Side-chain edits in a minibinder against Competence protein ComFB

The target is Competence protein ComFB.

Target sequence: MTKEGLVMQRVHNVMEDAVADLLQQQWRNLPAACHCDGCKADVYALTLNRLKPHYVRMPVGSMYVKAHLMTVQSRATILTALTESVKIISADPHH

Starting binder sequence: NSFDELKEILLSILENMLVKFGFGNVADPVVKAVRKAVEDGDFALARFLVKQIYELVVEGNPDDADEIRKVYEKMVDLLDQLEAKYKEMKRNQ

The two are predicted to dock like this:
């Protein structure tokens, strides 16, 4: 372990960050039937469950994987999953 | 042109743009999402997705922005025609 050695012991799914960032940017522009906080959370959860997770050891792996996930192609994949989730939740909102 | 013919023209243009500009490995899920939105008559979602994908393709290919914009404008025109045709079909049911 390094002097700051807690880094080697934490694992994080960086897709949580990538999806949250895109959702925060686009939520009000998404044509959802309902924009309440509950529907937003359902869309977030469903989107994460439809994407392959990217677990990394924090913080070293996070920088490398986050740079990859910021590519426009990766954002297109997340956007597609997000729009599919919006359509599903809009057809059957659970609020 | 029929609704199905216009739909396949739109989706072909979208797929060709994605492949040409470095989005080939993500083209299938994008095209599938737009196809479903159009088939369901959800033109708000179809337009949103096409616009957002257009912006990402430009961001990834800034030197080709004029060419990509012309493709986008053609896709928007096809979406206008599809929406009009969809409404006509629903009136006649």
């Amino acid at each position: 372990m390094t002097k700051e050695g807690l880094v080697m012991q934490r694992v994080h799914n960086v897709m949580e960050d990538a999806v949250a960032d895109l959702l925060q940017q686009q939520w009000r522009n998404l044509p959802a039937a309902c924009h309440c906080d509950g529907c937003k959370a359902d869309v977030y959860a469903l989107t994460l469950n439809r994407l392959k997770p990217h677990y990394v050891r924090m913080p070293v792996g996070s920088m490398y994987v986050k740079a990859h996930l910021m590519t426009v192609q990766s954002r297109a994949t997340i956007l597609t999953a997000l729009t599919e989730s919006v359509k599903i939740i809009s057809a059957d909102p659970h609020h | 042109n029929s609704f199905d013919e216009l739909k396949e023209i739109l989706l072909s243009i979208l797929e060709n743009m994605l492949v040409k500009f470095g989005f080939g490995n993500v083209a299938d899920p994008v095209v599938k999402a737009v196809r479903k939105a159009v088939e369901d008559g959800d033109f708000a979602l179809a337009r949103f997705l096409v616009k957002q994908i257009y912006e990402l393709v430009v961001e990834g290919n800034p030197d080709d922005a004029d060419e990509i914009r012309k493709v986008y404008e053609k896709m928007v025109d096809l979406l206008d025609q599809l929406e009009a045709k969809y409404k006509e079909m629903k009136r006649n049911q």

All structures and outcomes here come from computational prediction rather than measurement, so real binding may differ.

1. Does F23T, in the binder's second helix, leave predicted binding unchanged? Result: No, predicted binding goes down. The comparison is always with the reference, the best design so far, which for now is the starting binder. There, Phe23 rests against the target's Val72, Gln73 and Ala76. With threonine, the candidate cannot be placed on the target with confidence, so its contacts are unknown. A short, partly polar side chain probably cannot cover the surface that a larger hydrophobic one does.

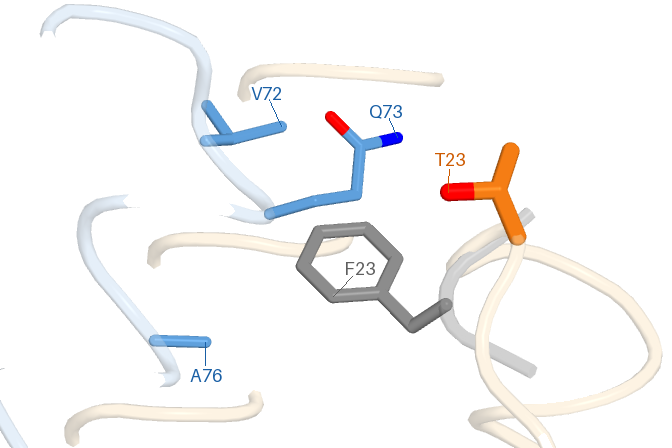
F23T laid onto the reference pose beside target Val72, Gln73 and Ala76, with the old side chain in gray, the new one in orange and target residues in blue. The close-ups each come from a single predicted structure, whose polar contacts are dashed; the text follows the consensus of the predictions, so the two can differ.

2. How would Q52F, in the binder's third helix, change the interaction with the target? Result: It is predicted to weaken it. In the reference, Gln52 forms a hydrogen bond with target Gln26 and lies against target Leu79. The candidate has no dependable bound arrangement to inspect. Phenylalanine cannot make that hydrogen bond, and its ring may also be too bulky for the space. The binder keeps Gln52.

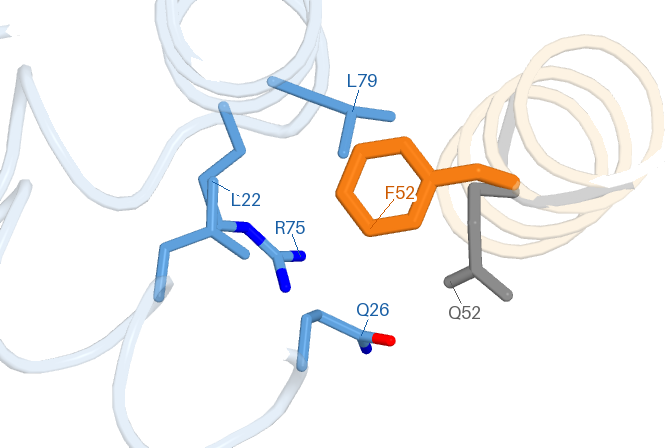
Q52F laid onto the reference pose, with target Leu22, Gln26, Arg75 and Leu79.

3. Is it correct to say that K36S, in the binder's second helix, is predicted to outperform the reference? Result: Correct; it comes out ahead. Binder Lys36 lies against target Lys87, putting positive charge beside positive charge, whereas Ser36 forms a hydrogen bond with that lysine. Replacing a like-charged neighbour with a small, neutral partner plausibly explains the gain, even though binder Asp42 loses its salt bridge to the same lysine. K36S is carried forward into the new reference.

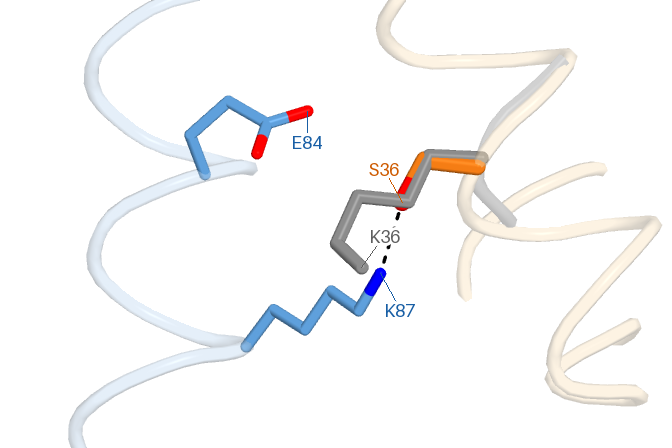
K36S with target Glu84 and Lys87.

4. Which label fits the predicted effect of V26Y, in the binder's second helix: beneficial, detrimental or neutral? Result: Detrimental, and strongly so. Binder Val26 only grazes the target's Gln73, Ala76 and Thr77, and with tyrosine no reliable complex emerges. Light contact does not necessarily mean spare room: the gap may admit a valine but not a large aromatic ring. Val26 stays.

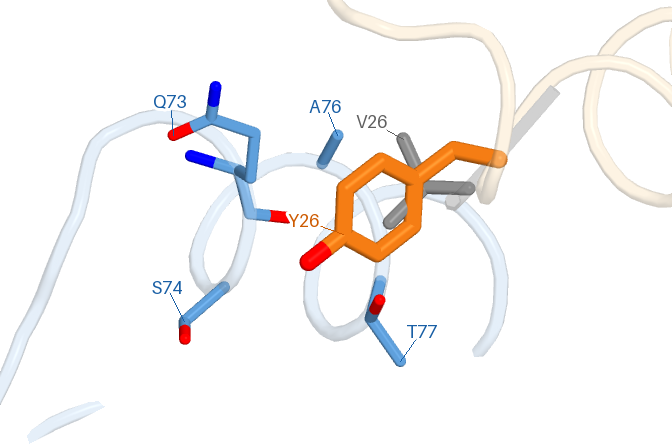
V26Y with target Gln73, Ser74, Ala76 and Thr77.

5. Does F48Y, in the binder's third helix, leave computed binding unchanged? Result: No, computed binding goes up. Binder Phe48 sits among the target's Gln26, Asn29, Leu30, Pro31, Leu79 and Thr83. Tyr48 keeps most of this packing, lets go of Leu79 and forms a hydrogen bond with Gln26. Meanwhile, binder Gln52 loses its own bond to target Gln26, and binder Leu49 parts from target Leu79. This partly polar site seems to suit a ring that can both pack and hydrogen-bond. The reference becomes K36S/F48Y.

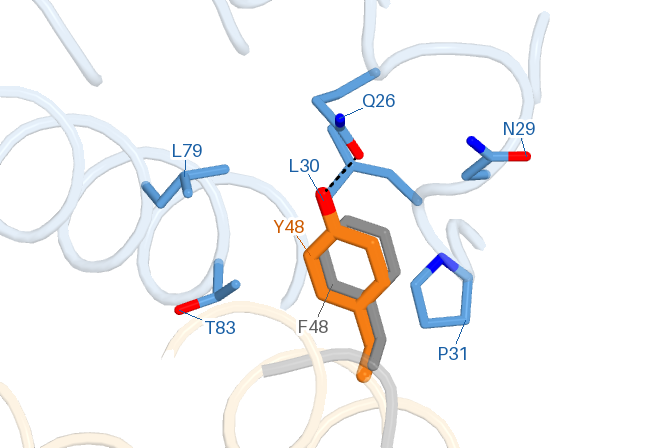
F48Y with target Gln26, Asn29, Leu30, Pro31, Leu79 and Thr83.

6. How would P29R, in the binder's second helix, change the interaction with the target? Result: It is predicted to strengthen it greatly. Binder Pro29 merely brushes target Thr80. Arg29 packs against that threonine, forms a salt bridge with target Glu84 and donates a hydrogen bond to the backbone of target Arg50. Nearby, binder Val30 gains contact with target Thr80, while binder Ala33 leaves target Glu84. The new polar bonds apparently outweigh the cost of approaching Arg50's positive charge, and removing a proline from a helix may also help. The reference is now K36S/F48Y/P29R.

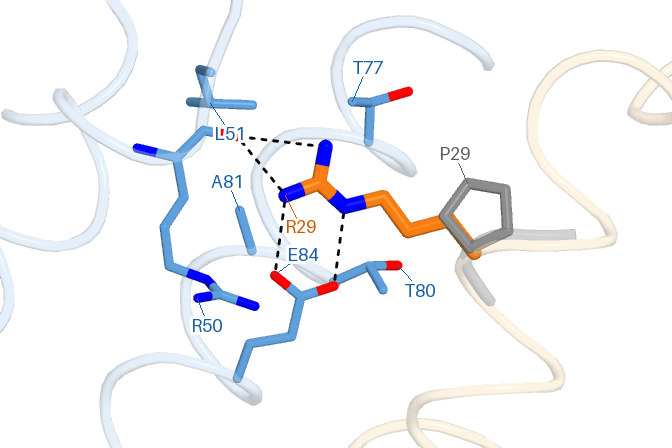
P29R with target Arg50, Leu51, Thr77, Thr80, Ala81 and Glu84.

7. Is it correct to say that R29L, at the same binder position, is expected to bind better than the reference? Result: Incorrect; it is expected to underperform. Leu29 lies against target Thr77 and Thr80, but lacks arginine's bonds to target Glu84 and the Arg50 backbone. Binder Ala33 returns to target Glu84, and binder Val30 loses target Thr80. Hydrophobic packing alone does not appear to replace those polar bonds, so Arg29 stays.

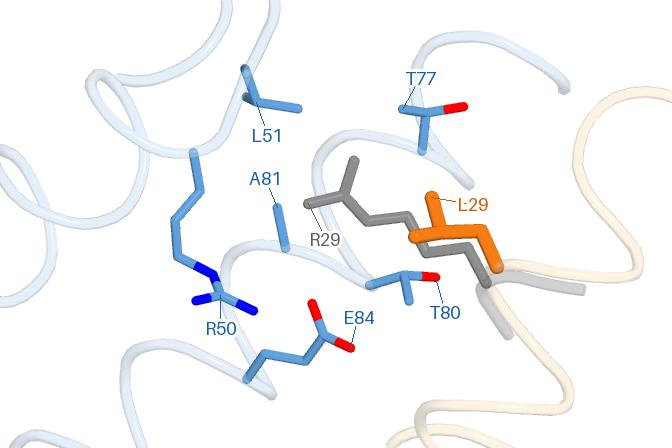
R29L with target Arg50, Thr77, Thr80 and Glu84.

8. Is L56F, in the binder's third helix, predicted to be beneficial, detrimental or neutral? Result: Detrimental, by a wide margin. Binder Leu56 nestles against the target's Val72, Arg75 and Ala76. Phe56 keeps Arg75 and Ala76 but trades Val72 for Leu79. Further along the helix, binder Tyr48 gains target Leu79 and binder Ala44 loses target Pro31. These modest changes do not readily explain so large a drop, though the ring may disturb how the helix is seated. The reference retains Leu56.

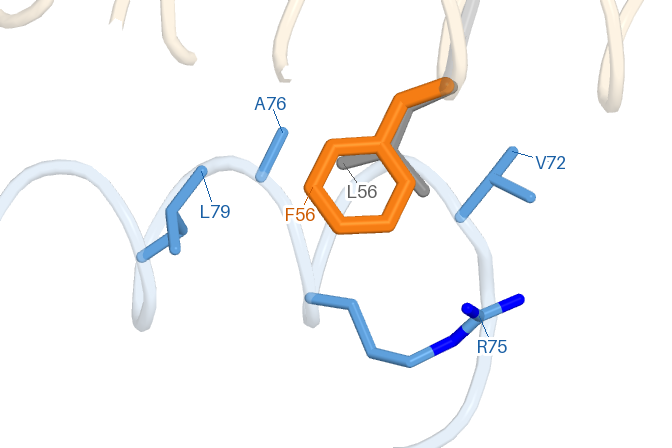
L56F with target Val72, Arg75, Ala76 and Leu79.

9. Does E59D, in the binder's third helix, leave modelled binding unchanged? Result: No, modelled binding falls sharply. Binder Glu59 leans on target Val72 and forms a salt bridge with target Arg75. The candidate's position on the target is too uncertain to read contacts from. Aspartate has the same charge but is one methylene shorter, which suggests that reach matters here and that negative charge alone is not enough. Glu59 is kept.

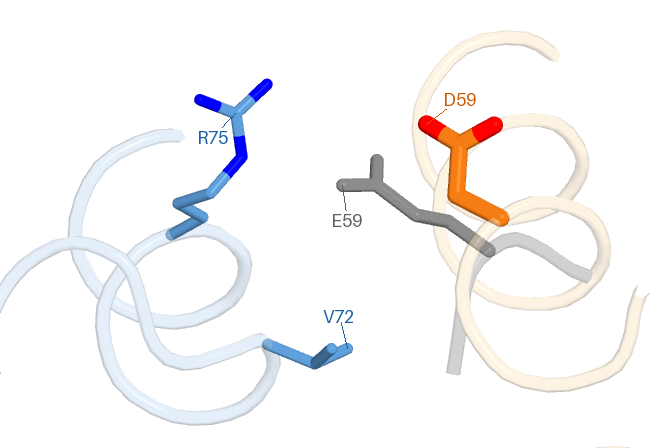
E59D with target Val72 and Arg75.

10. How would R29E, in the binder's second helix, change the interaction with the target? Result: In the prediction, it would weaken it. Glu29 only skims the target's Thr77, Thr80 and Glu84, without arginine's salt bridge or backbone hydrogen bond. Binder Val30 loses target Thr80, while binder Ala33 and Leu56 pick up target Glu84 and Leu79, respectively. An acid is an unpromising neighbour for Glu84, but uncharged leucine also falls short, so the missing arginine bonds are the likelier common cause. The reference stands.

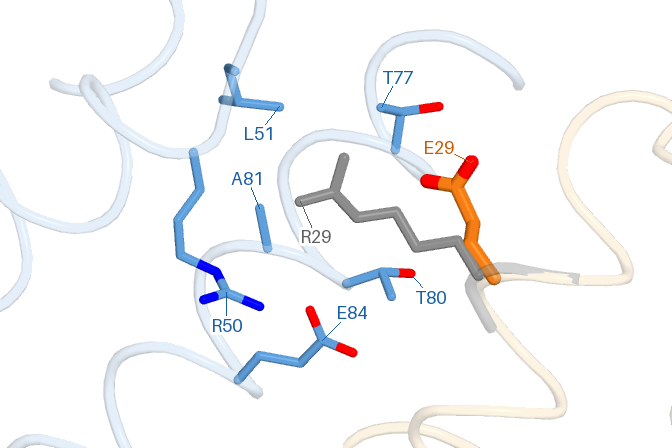
R29E with target Arg50, Thr77, Thr80 and Glu84.

11. Is it correct to say that N25K, in the binder's second helix, outperforms the reference in predicted binding? Result: Incorrect; predicted performance is on par. Neither Asn25 nor Lys25 keeps up any contact with the target, so the added charge presumably finds no partner. Binder Leu56 gains target Leu79 and binder Tyr48 loses target Thr83, with no clear net effect. The edit is not carried forward.

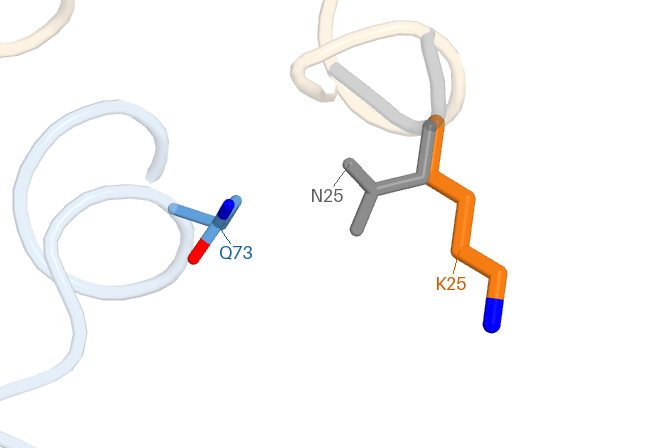
N25K with target Gln73.

12. Which label suits the computed effect of D28P, in the binder's second helix: beneficial, detrimental or neutral? Result: Neutral. Binder Asp28 makes no lasting contact with the target, and neither does Pro28. Proline often disrupts helices, but it seems tolerated here, perhaps because the position lies near the start of the helix. The reference keeps Asp28.

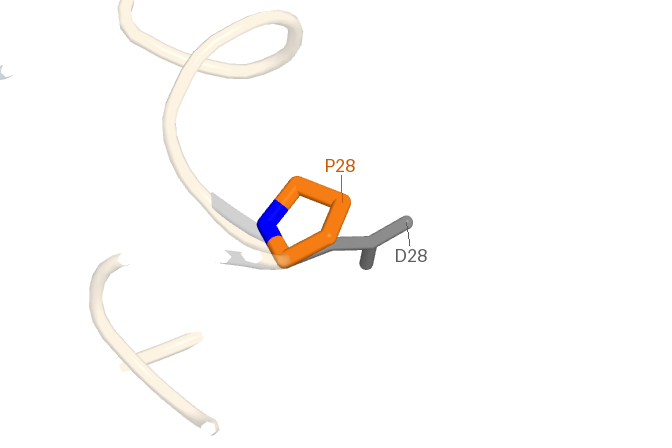
D28P, with no target residue close enough to be drawn.

13. Does F23L, in the binder's second helix, leave predicted binding unchanged? Result: Yes, it is predicted to be about the same. Leu23 still lies against target Val72 and Gln73, though it lacks phenylalanine's contact with target Ala76, and binder Tyr48 loses target Thr83. Taken with F23T, this suggests that the position needs a fairly large hydrophobic side chain, which need not be aromatic. With no gain, Phe23 remains.

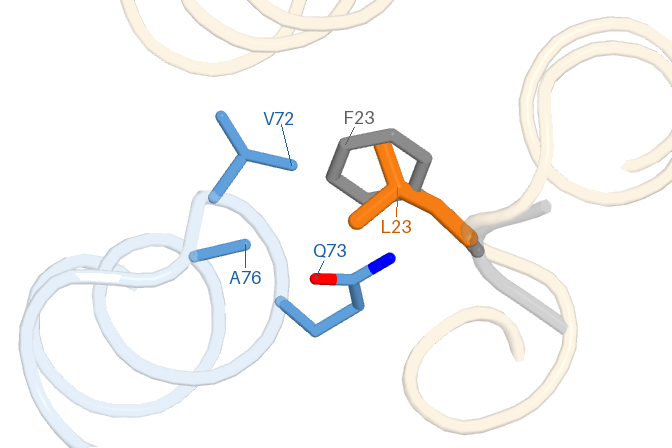
F23L with target Val72, Gln73 and Ala76.

14. How would Y48L, in the binder's third helix, change the interaction with the target? Result: It is expected to weaken it severely. Binder Tyr48 hydrogen-bonds to target Gln26 and spreads across the target's Asn29, Leu30, Pro31 and Thr83. With leucine, the prediction does not settle on a trustworthy complex. Phenylalanine also fills this site without a hydroxyl, so the broad ring is probably the main requirement and the hydrogen bond an added benefit. Tyr48 stays.

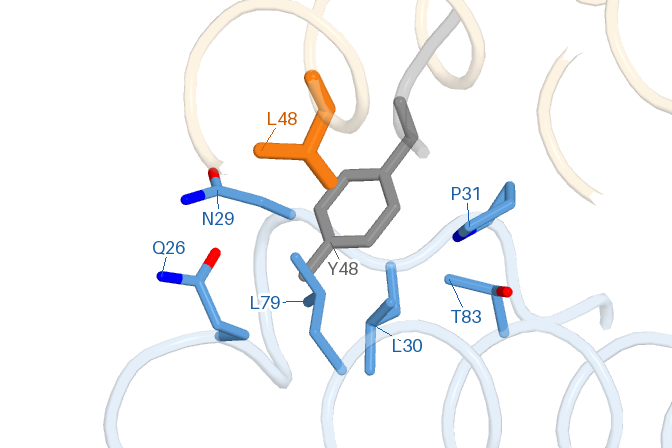
Y48L with target Gln26, Asn29, Leu30, Pro31, Leu79 and Thr83.

15. Is it correct to say that S12E, in the binder's first helix, is predicted to bind better than the reference? Result: Incorrect; the two are predicted to perform alike. Neither Ser12 nor Glu12 engages the target in any consistent way. The binder's contacts come mainly from its second and third helices, which probably explains why a new charge here matters little. The reference is unchanged.

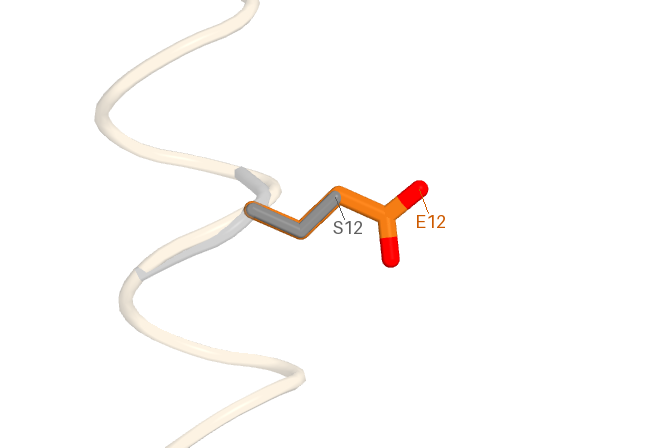
S12E, with no target residue near enough to be shown.

16. Is L56R, in the binder's third helix, expected to be beneficial, detrimental or neutral? Result: Heavily detrimental. The candidate has no convincing placement on the target, so only the old contacts offer a guide. Arginine would bring a long, positive side chain to where Leu56 covers target Val72 and Ala76, right beside target Arg75. Charge repulsion may contribute, but the drop with phenylalanine suggests that size and shape matter too. Leu56 is retained.

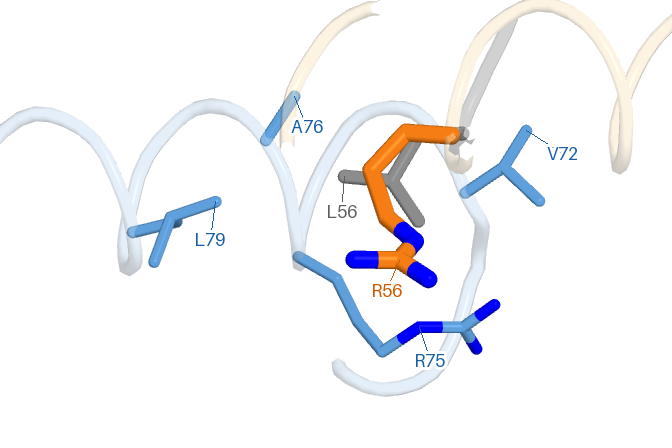
L56R with target Val72, Arg75, Ala76 and Leu79.

17. Does R29N, in the binder's second helix, leave computed binding unchanged? Result: No, computed binding goes down. The new asparagine makes only glancing contact with target Thr80 and Glu84, and arginine's polar bonds are gone. Binder Val30 and Leu49 both lose target Thr80, while binder Ala33 gains target Glu84 and binder Tyr48 gains target Leu79. Like leucine and glutamate, asparagine presumably lacks the combination of length and positive charge that this site rewards. The reference keeps Arg29.

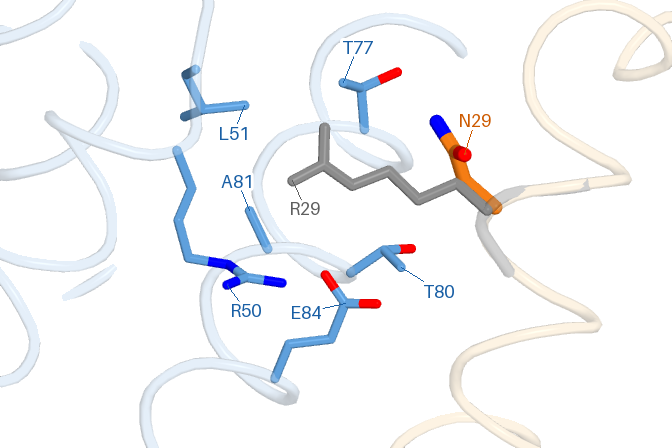
R29N with target Arg50, Thr77, Thr80 and Glu84.

The best design overall is candidate 6, which carries P29R/K36S/F48Y. It is predicted to bind far better than the starting binder, and its interface is modelled with confidence.

Final binder sequence: NSFDELKEILLSILENMLVKFGFGNVADRVVKAVRSAVEDGDFALARYLVKQIYELVVEGNPDDADEIRKVYEKMVDLLDQLEAKYKEMKRNQ

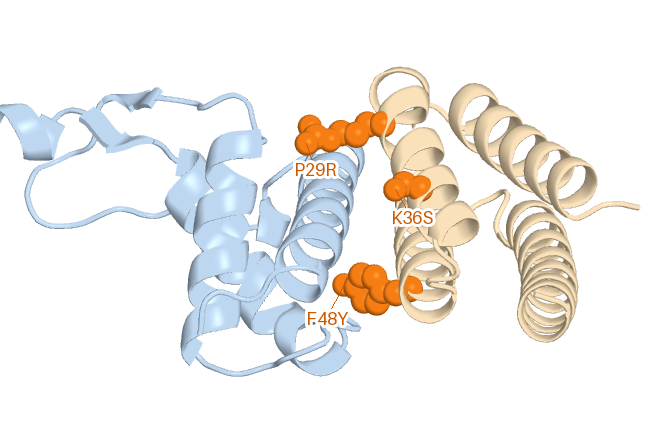
The whole final complex, with the target in pale blue, the binder in pale orange and the side chains changed by P29R/K36S/F48Y as orange spheres.

What, then, does ComFB want from a binder? On the binder's second helix, the predictions favor arginine at position 29, long enough to pair with target Glu84 and reach the backbone of target Arg50. At binder position 36 they prefer a small hydrogen-bonding serine to a lysine next to target Lys87, which also forms a salt bridge with binder Asp40. At binder position 23 they favor a sizeable hydrophobic residue, phenylalanine or leucine, against target Val72 and Gln73.

On the binder's third helix, they favor an aromatic ring at position 48, preferably tyrosine, which covers the target around Leu30 and Pro31 and bonds to its Gln26. Leucine at position 56 and glutamate at position 59 suit the patch around target Val72 and Arg75. Binder Gly22, Val30, Ala44, Leu45, Leu49 and Ile53 complete the interface, though, like Asp40, they are not varied here.

The predictions argue against large rings at binder positions 26, 52 and 56, arginine at 56, threonine at 23, leucine at 48, a shorter acid at 59, and giving up the arginine at 29. The edits at binder positions 12, 25 and 28, which have no lasting contact with the target, make little predicted difference.